# Editing a nanobody against a zinc ribbon protein

Our target is a zinc ribbon domain-containing protein from Duganella guangzhouensis.

Target sequence: MRKCPSCAEVVKAEAVVCRFCQRELPAIEAPVKTQAQYEEEMLILMDKYSIFFDGFNYFYKKEKFPTFAAALEQAKAA

Starting nanobody, numbered sequentially like the target: QVQLQESGGGLVQAGGSLRLSCAASGNISSYISVGWYRQAPGKEREFVASIYRRGRINYADSVKGRFTISRDNAKNTVYLQMNSLKPEDTAVYYCAVLKLINPLTGEAISYWGQGTQVTVSS

Every structure and every change in binding here is computed, and none has been confirmed by measurement.

## Trial 1: Leu98Lys and Ala108Leu

We edit the template, the best design so far, which for now is the starting nanobody. In its CDR3 loop, Leu98 rests against the target's Phe53 and Gly55, and Ala108 also meets Phe53.

Honestly, the double mutant looks like a step backward in the prediction. Leu108 additionally reaches target Met42, but Lys98 loses Gly55. A charge may be unwelcome beside this aromatic patch, though either edit could be responsible.

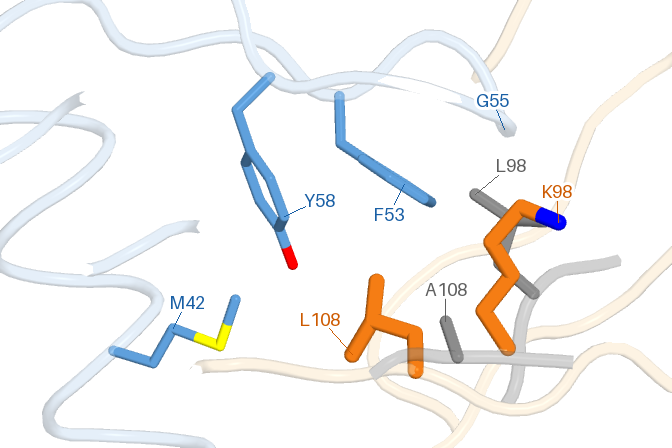
Leu98Lys and Ala108Leu near target Met42, Phe53 and Gly55, with old side chains gray, new ones orange and target residues blue. Only one of the repeated predictions is pictured each time, with dashes for its possible hydrogen bonds; the text follows the consensus of the predictions, so the two can differ.

## Trial 2: Tyr52Arg, Asn58Arg, Pro103Leu and Ser110Gly

In CDR2, Tyr52 lies against target Met46 and Phe52 and hydrogen-bonds to the Phe53 backbone, while Asn58 touches Phe52. In CDR3, Pro103 meets target Gln35, Tyr38 and Glu39, and Ser110 grazes Gly55.

Due to these edits, the predicted interaction is severely undermined. The binder can no longer be placed reliably. Putting arginines against a nonpolar surface is one plausible cause.

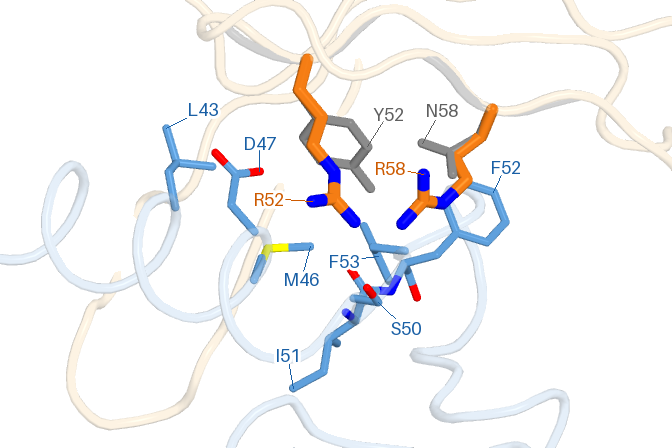
Tyr52Arg and Asn58Arg near target Met46, Phe52 and Phe53, with the variant laid onto the template's pose.

## Trial 3: Arg56Phe and Leu100Ser

CDR2's Arg56 forms a salt bridge with target Asp47 and hydrogen-bonds to the backbone of Met46 and Ile51. CDR3's Leu100 covers target Glu39 and Met42, and its backbone bonds to Gln35.

With these edits, the predicted affinity of the binder for the target falls. Phe56 settles against target Leu43, Met46 and Asp47, but its ring cannot supply those polar bonds. Ser100 hardly reaches the target. Both losses probably matter.

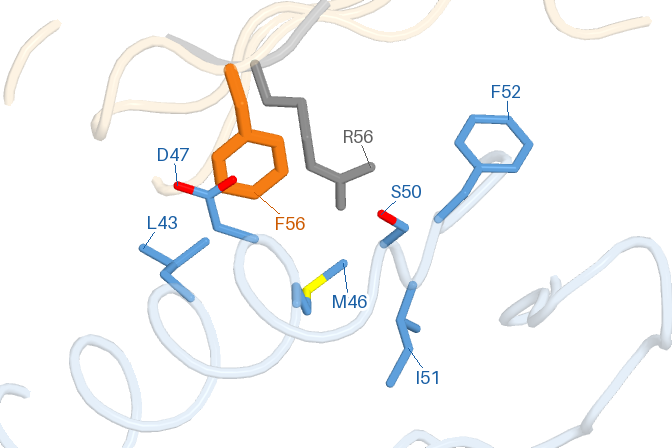
Arg56Phe near target Met46, Asp47 and Ile51.

## Trial 4: Ile32Phe, Lys99Arg, Leu100Val and Ile101Val

CDR1's Ile32 touches target Leu43. In CDR3, Lys99 has no lasting contact, Leu100 covers target Glu39 and Met42, and Ile101 brushes Gln35.

Under these edits, computed affinity goes up, and this design becomes the template. Phe32 spreads across Glu39, Met42, Leu43 and Met46 on the target's helix. Arg99 forms a salt bridge with Glu39, Val100 adds a backbone hydrogen bond to it, and Val101 stays peripheral. Fuller coverage of the helix probably helps, but we cannot credit any single edit.

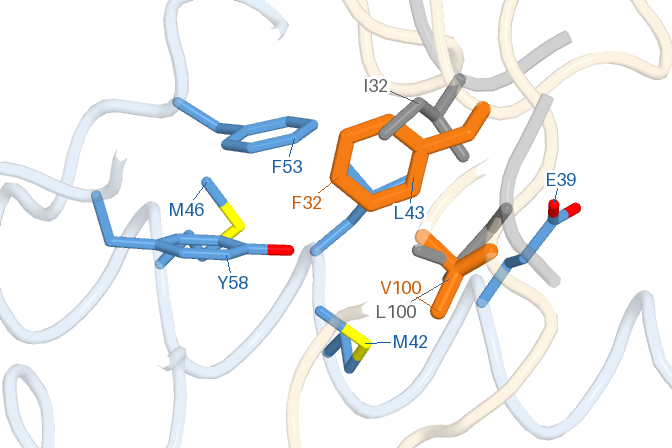
Ile32Phe and Leu100Val near target Glu39, Met42, Leu43 and Met46.

## Trial 5: Phe32Asp and Tyr52Gly

Both the binder's Phe32 and its Tyr52 lean on target Leu43 and Met46, and Tyr52 also bonds to the Phe53 backbone.

Honestly, this mutant looks like a big step backward in the model. No trustworthy pose emerges. Removing both rings probably uncovers the nonpolar patch, and aspartate brings a negative charge toward an acidic helix.

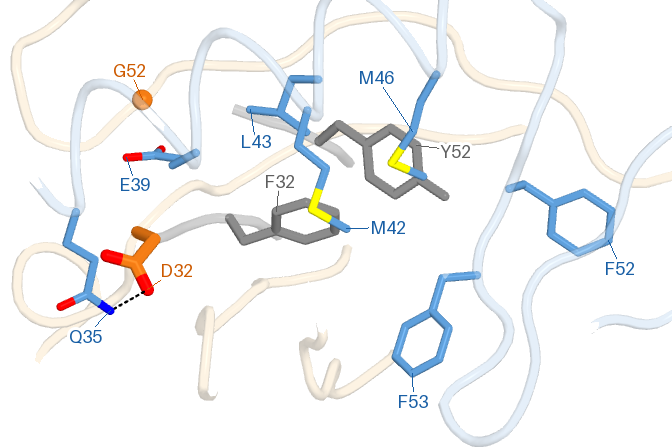
Phe32Asp and Tyr52Gly near target Glu39, Leu43, Met46 and Phe53.

## Trial 6: Phe32Asn and Arg56Phe

The binder's Phe32 covers the target helix, while Arg56 holds target Asp47, touches Ser50 and bonds to the nearby backbone.

Due to this pair, the modelled interaction is badly undermined. Again the pose is uncertain. Asparagine is neutral, so the likely trouble is lost nonpolar surface, together with the loss of the arginine's bonds.

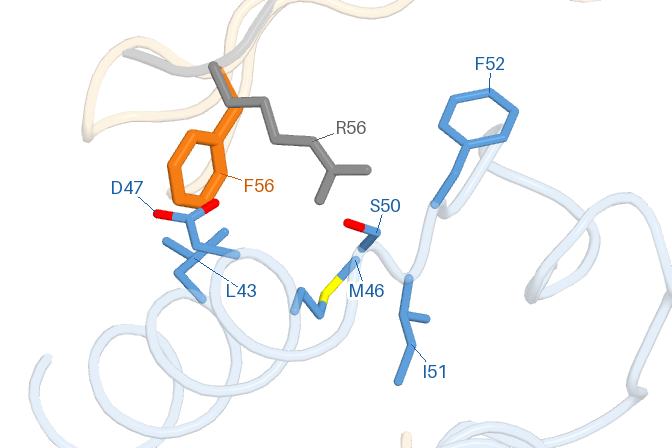
Arg56Phe near target Met46, Asp47 and Ser50, with the variant laid onto the template's pose.

## Trial 7: Tyr31Arg and Pro103Ala

CDR1's Tyr31 only skims target Glu39, and CDR3's Pro103 sits against target Tyr38.

With these edits, predicted affinity falls sharply. Neither new residue holds a contact. The binder's Phe32 also slips off target Glu39 and Met46, and its Arg53 loses a hydrogen bond to the target's Ala36 backbone. The edited positions may help shape their loops.

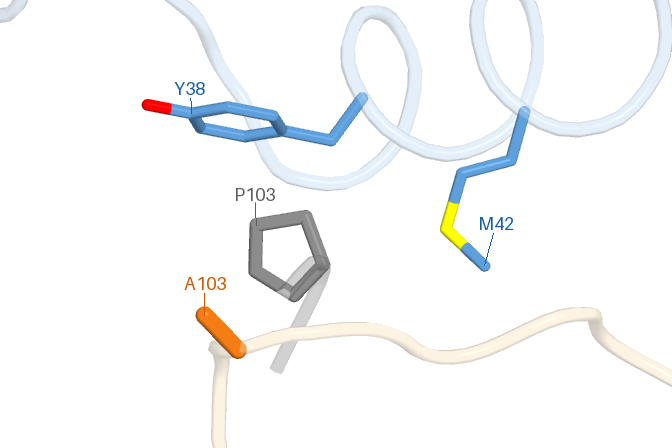
Pro103Ala near target Tyr38 and Met42.

## Trial 8: Arg54Gln and Leu98Asn

CDR2's Arg54 lies along target Leu43 and Ile44 and forms salt bridges with Glu40 and Asp47. The binder's Leu98 touches target Phe53.

Under these edits, expected affinity goes down. Gln54 keeps only Leu43, while Asn98 still meets Phe53. Losing the charge pairing is a likely cost, and a polar amide may suit that ring less well than leucine.

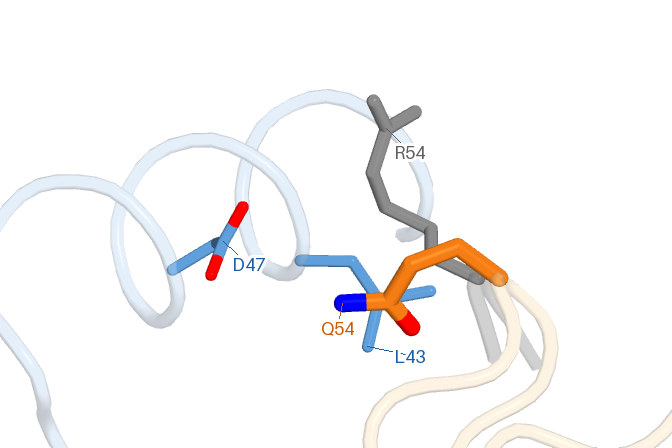
Arg54Gln near target Leu43 and Asp47, with the old binder laid onto the new pose.

## Trial 9: Pro103Ala and Gly106Asp

In CDR3, Pro103 meets target Tyr38, and the Gly106 backbone hydrogen-bonds to target Tyr58.

Honestly, the prediction makes this mutant look like a step backward. Ala103 keeps Tyr38, and Asp106 bonds to target Tyr38 and the Phe68 backbone. But the Tyr58 bond disappears, as does the backbone bond from binder Thr105 to Phe68. The new bonds may come at the expense of a better loop fit.

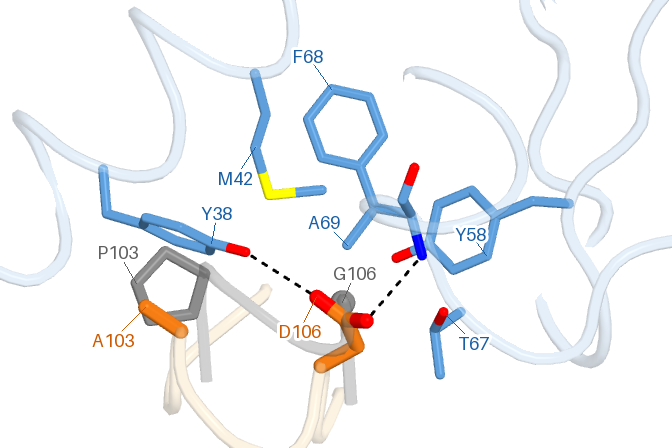
Pro103Ala and Gly106Asp near target Tyr38, Tyr58 and Phe68.

## Trial 10: Ser30Gly and Phe32Tyr

In CDR1, Ser30 grazes target Glu39, and Phe32 spans Glu39, Met42, Leu43 and Met46.

Due to these edits, the computed interaction is heavily undermined. Yet Gly30 still grazes Glu39, and Tyr32 keeps the methionines and leucine, losing only Glu39. The contacts don't explain so large a drop, although a poorly accommodated hydroxyl or a floppier loop might.

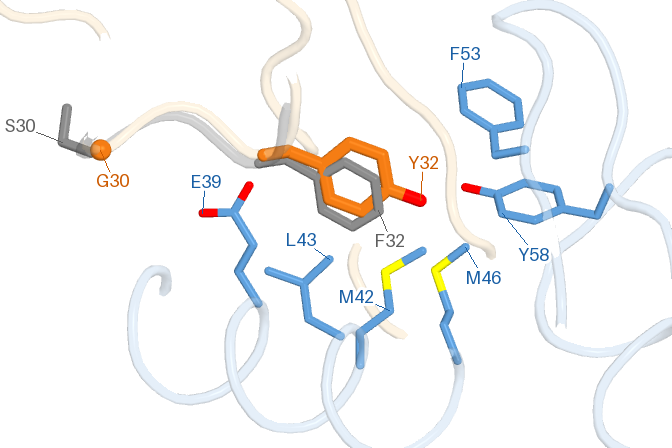
Ser30Gly and Phe32Tyr near target Glu39, Met42, Leu43 and Met46.

## Trial 11: Phe32Arg and Arg53Thr

The binder's Phe32 covers the helix. CDR2's Arg53 forms salt bridges with target Glu39 and Glu40, touches Leu43 and bonds to the Ala36 backbone.

With these edits, predicted affinity falls steeply. The model finds no dependable placement. We have probably put a charge where a nonpolar group fits and removed one from where it is well paired.

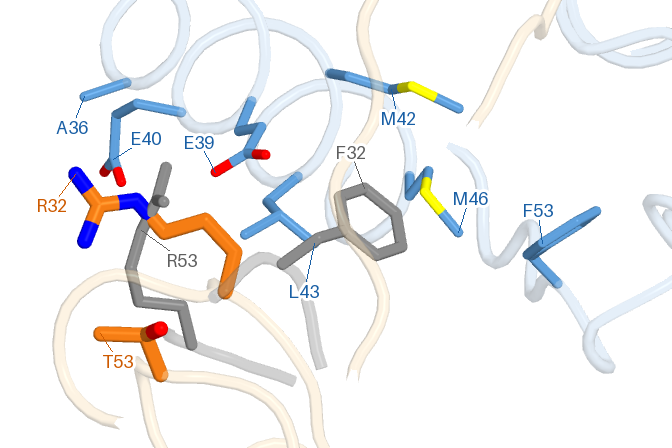
Phe32Arg and Arg53Thr near target Glu39, Glu40, Leu43 and Met46.

## Trial 12: Tyr31Ala, Phe32Tyr, Arg56Tyr and Ala108Glu

On the binder, Tyr31 skims target Glu39, Phe32 covers the helix, Arg56 pairs with target Asp47, and Ala108 touches target Phe53.

Under these edits, modelled affinity goes far down, and the pose becomes unreliable. Dropping an arginine and adding a glutamate may suit this acidic surface poorly, but the causes cannot be separated.

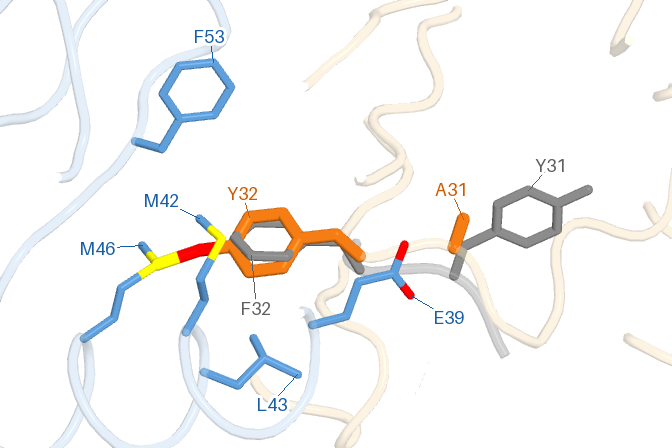
Tyr31Ala and Phe32Tyr near target Glu39, Met42 and Leu43.

## Trial 13: Ser30Pro and Leu104Val

CDR1's Ser30 lightly touches target Glu39, and CDR3's Leu104 makes a backbone-to-backbone hydrogen bond with target Ala69.

Honestly, this mutant looks like a wash in the prediction, so we keep the template. Both contacts survive, probably because neither depends much on the side chain.

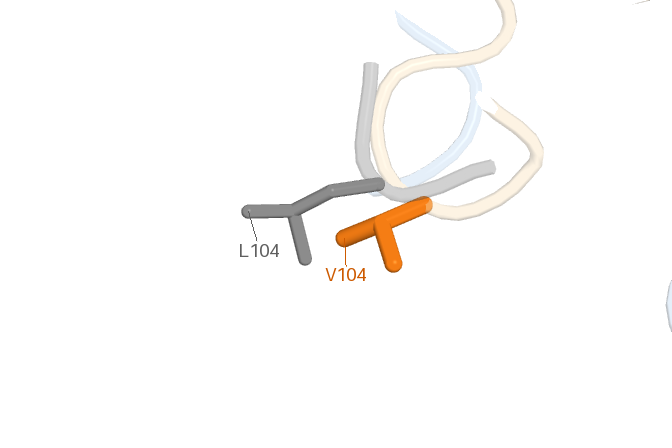
Leu104Val, with no target residue close enough to be drawn.

## Trial 14: Leu98Phe and Ala108Met

The binder's Leu98 and Ala108, both in CDR3, rest against target Phe53.

Due to this pair, the predicted interaction is reinforced, and we carry both edits into the template. Both new residues touch Phe53, while Phe98 and the binder's framework Tyr37 now reach target Gly55. A broad nonpolar ring may suit this spot better than the lysine or asparagine we saw earlier, though its effect is not isolated.

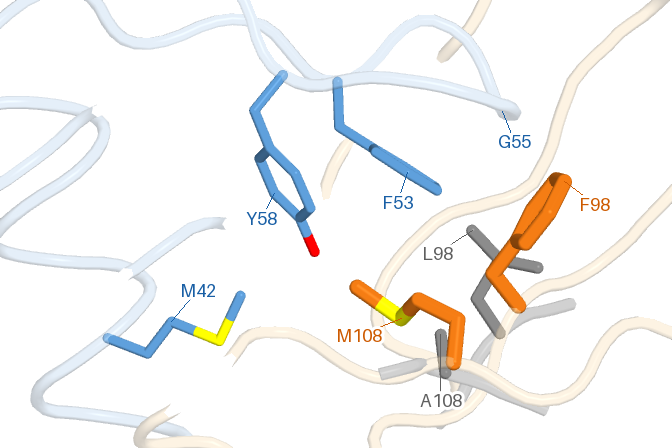
Leu98Phe and Ala108Met near target Met42, Phe53 and Gly55.

## Trial 15: Phe32Val and Thr105Ser

The binder's Phe32 now lies on target Met42, Leu43 and Met46. In CDR3, the Thr105 backbone bonds to that of target Phe68 and Ala69.

With these edits, expected affinity falls. Val32 touches Glu39 and Leu43 but misses both methionines, and Ser105 keeps only the Phe68 bond. Valine is nonpolar, but apparently too short to cover the patch.

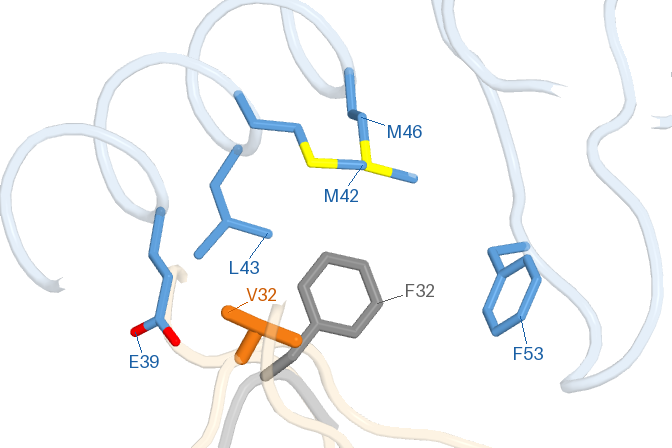
Phe32Val near target Glu39, Met42, Leu43 and Met46.

## Trial 16: Arg56Tyr and Gly106Met

The binder's Arg56 holds target Asp47 and the Ile51 backbone, and its Gly106 bonds to target Tyr58.

Under these edits, computed affinity goes down a long way. Tyr56 hydrogen-bonds to Asp47, but the salt bridges to that residue from binder positions 54 and 56 vanish. Met106 touches target Met42 and Phe68, while the Tyr58 bond and binder Thr105's bond to Phe68 are lost. As with aspartate, a side chain at 106 seems to displace the loop.

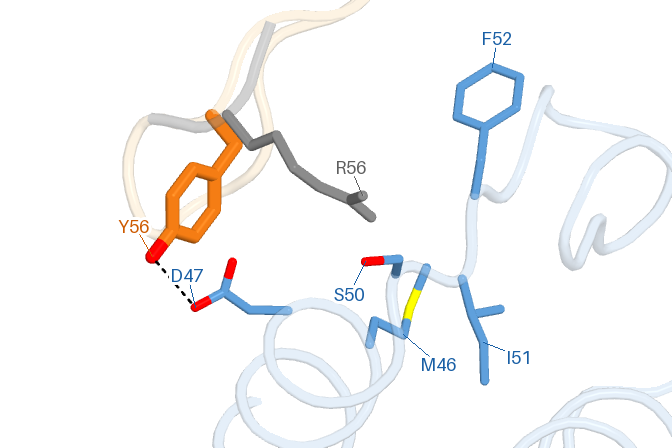
Arg56Tyr near target Met46, Asp47 and Ile51.

## Trial 17: Met108Ala and Ile109Thr

In CDR3, Met108 touches target Phe53, and Ile109 has no consistent contact.

Honestly, this mutant looks like a predicted improvement, and it becomes the template. Ala108 still touches Phe53, and Thr109 stays clear of the target. Elsewhere, binder Phe32 regains target Glu39, Leu104 bonds to target Ala69, and Thr105 meets target Thr67. The edited residues' own contacts don't explain the gain; perhaps the loop settles better. The methionine appears dispensable, which points toward Phe98 in trial 14.

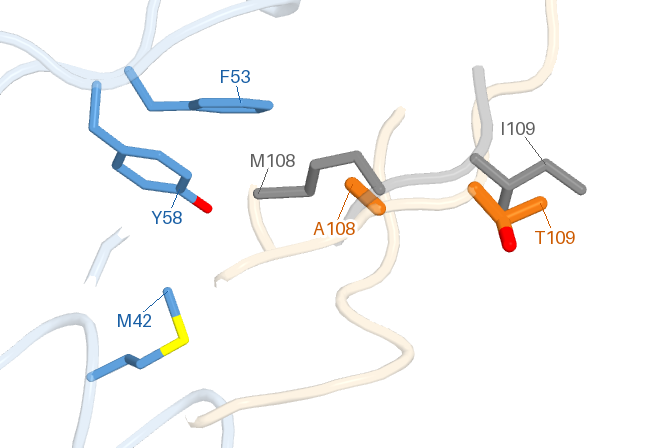
Met108Ala and Ile109Thr near target Met42, Phe53 and Tyr58.

## What this target wants from a binder

That last template is our best design, with a confidently modelled interface and much stronger predicted binding than the start. It carries Ile32Phe, Leu98Phe, Lys99Arg, Leu100Val, Ile101Val and Ile109Thr.

Final sequence: QVQLQESGGGLVQAGGSLRLSCAASGNISSYFSVGWYRQAPGKEREFVASIYRRGRINYADSVKGRFTISRDNAKNTVYLQMNSLKPEDTAVYYCAVFRVVNPLTGEATSYWGQGTQVTVSS

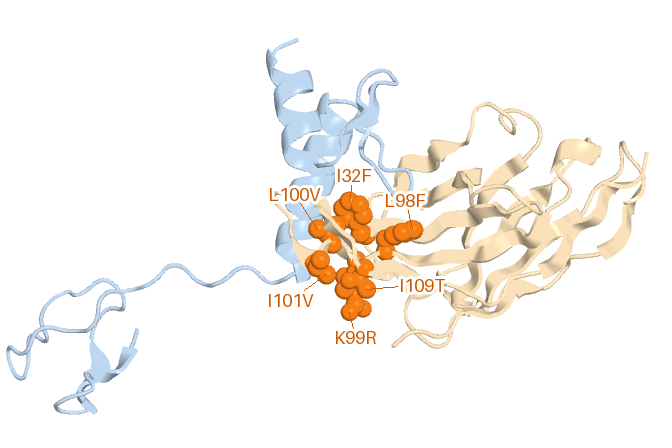
The final complex, with the target pale blue, the binder pale orange and side chains that differ from the start as orange spheres.

Since edits always came in groups, each preference is an inference. The predictions favor aromatic cover for the target's nonpolar surface: binder Phe32 and Tyr52 over Leu43 and Met46, Phe98 against Phe53 and Gly55, and Val100 adding nonpolar contact at Met42. The binder's framework Tyr37 and Phe47, never edited, flank target Asp54.

Around that surface, they favor arginines at binder positions 53, 54 and 56, facing target Glu39, Glu40 and Asp47. The salt bridge from binder Arg99 is absent in the final model, so its value is less certain.

In CDR3, they favor keeping Pro103, Gly106 and the backbone bonds to target Tyr58, Phe68 and Ala69, with alanine sufficient at 108. They disfavor polar or small residues at binder position 32, even tyrosine, along with polar ones at 98, aromatic replacements for Arg56 and added bulk at 106.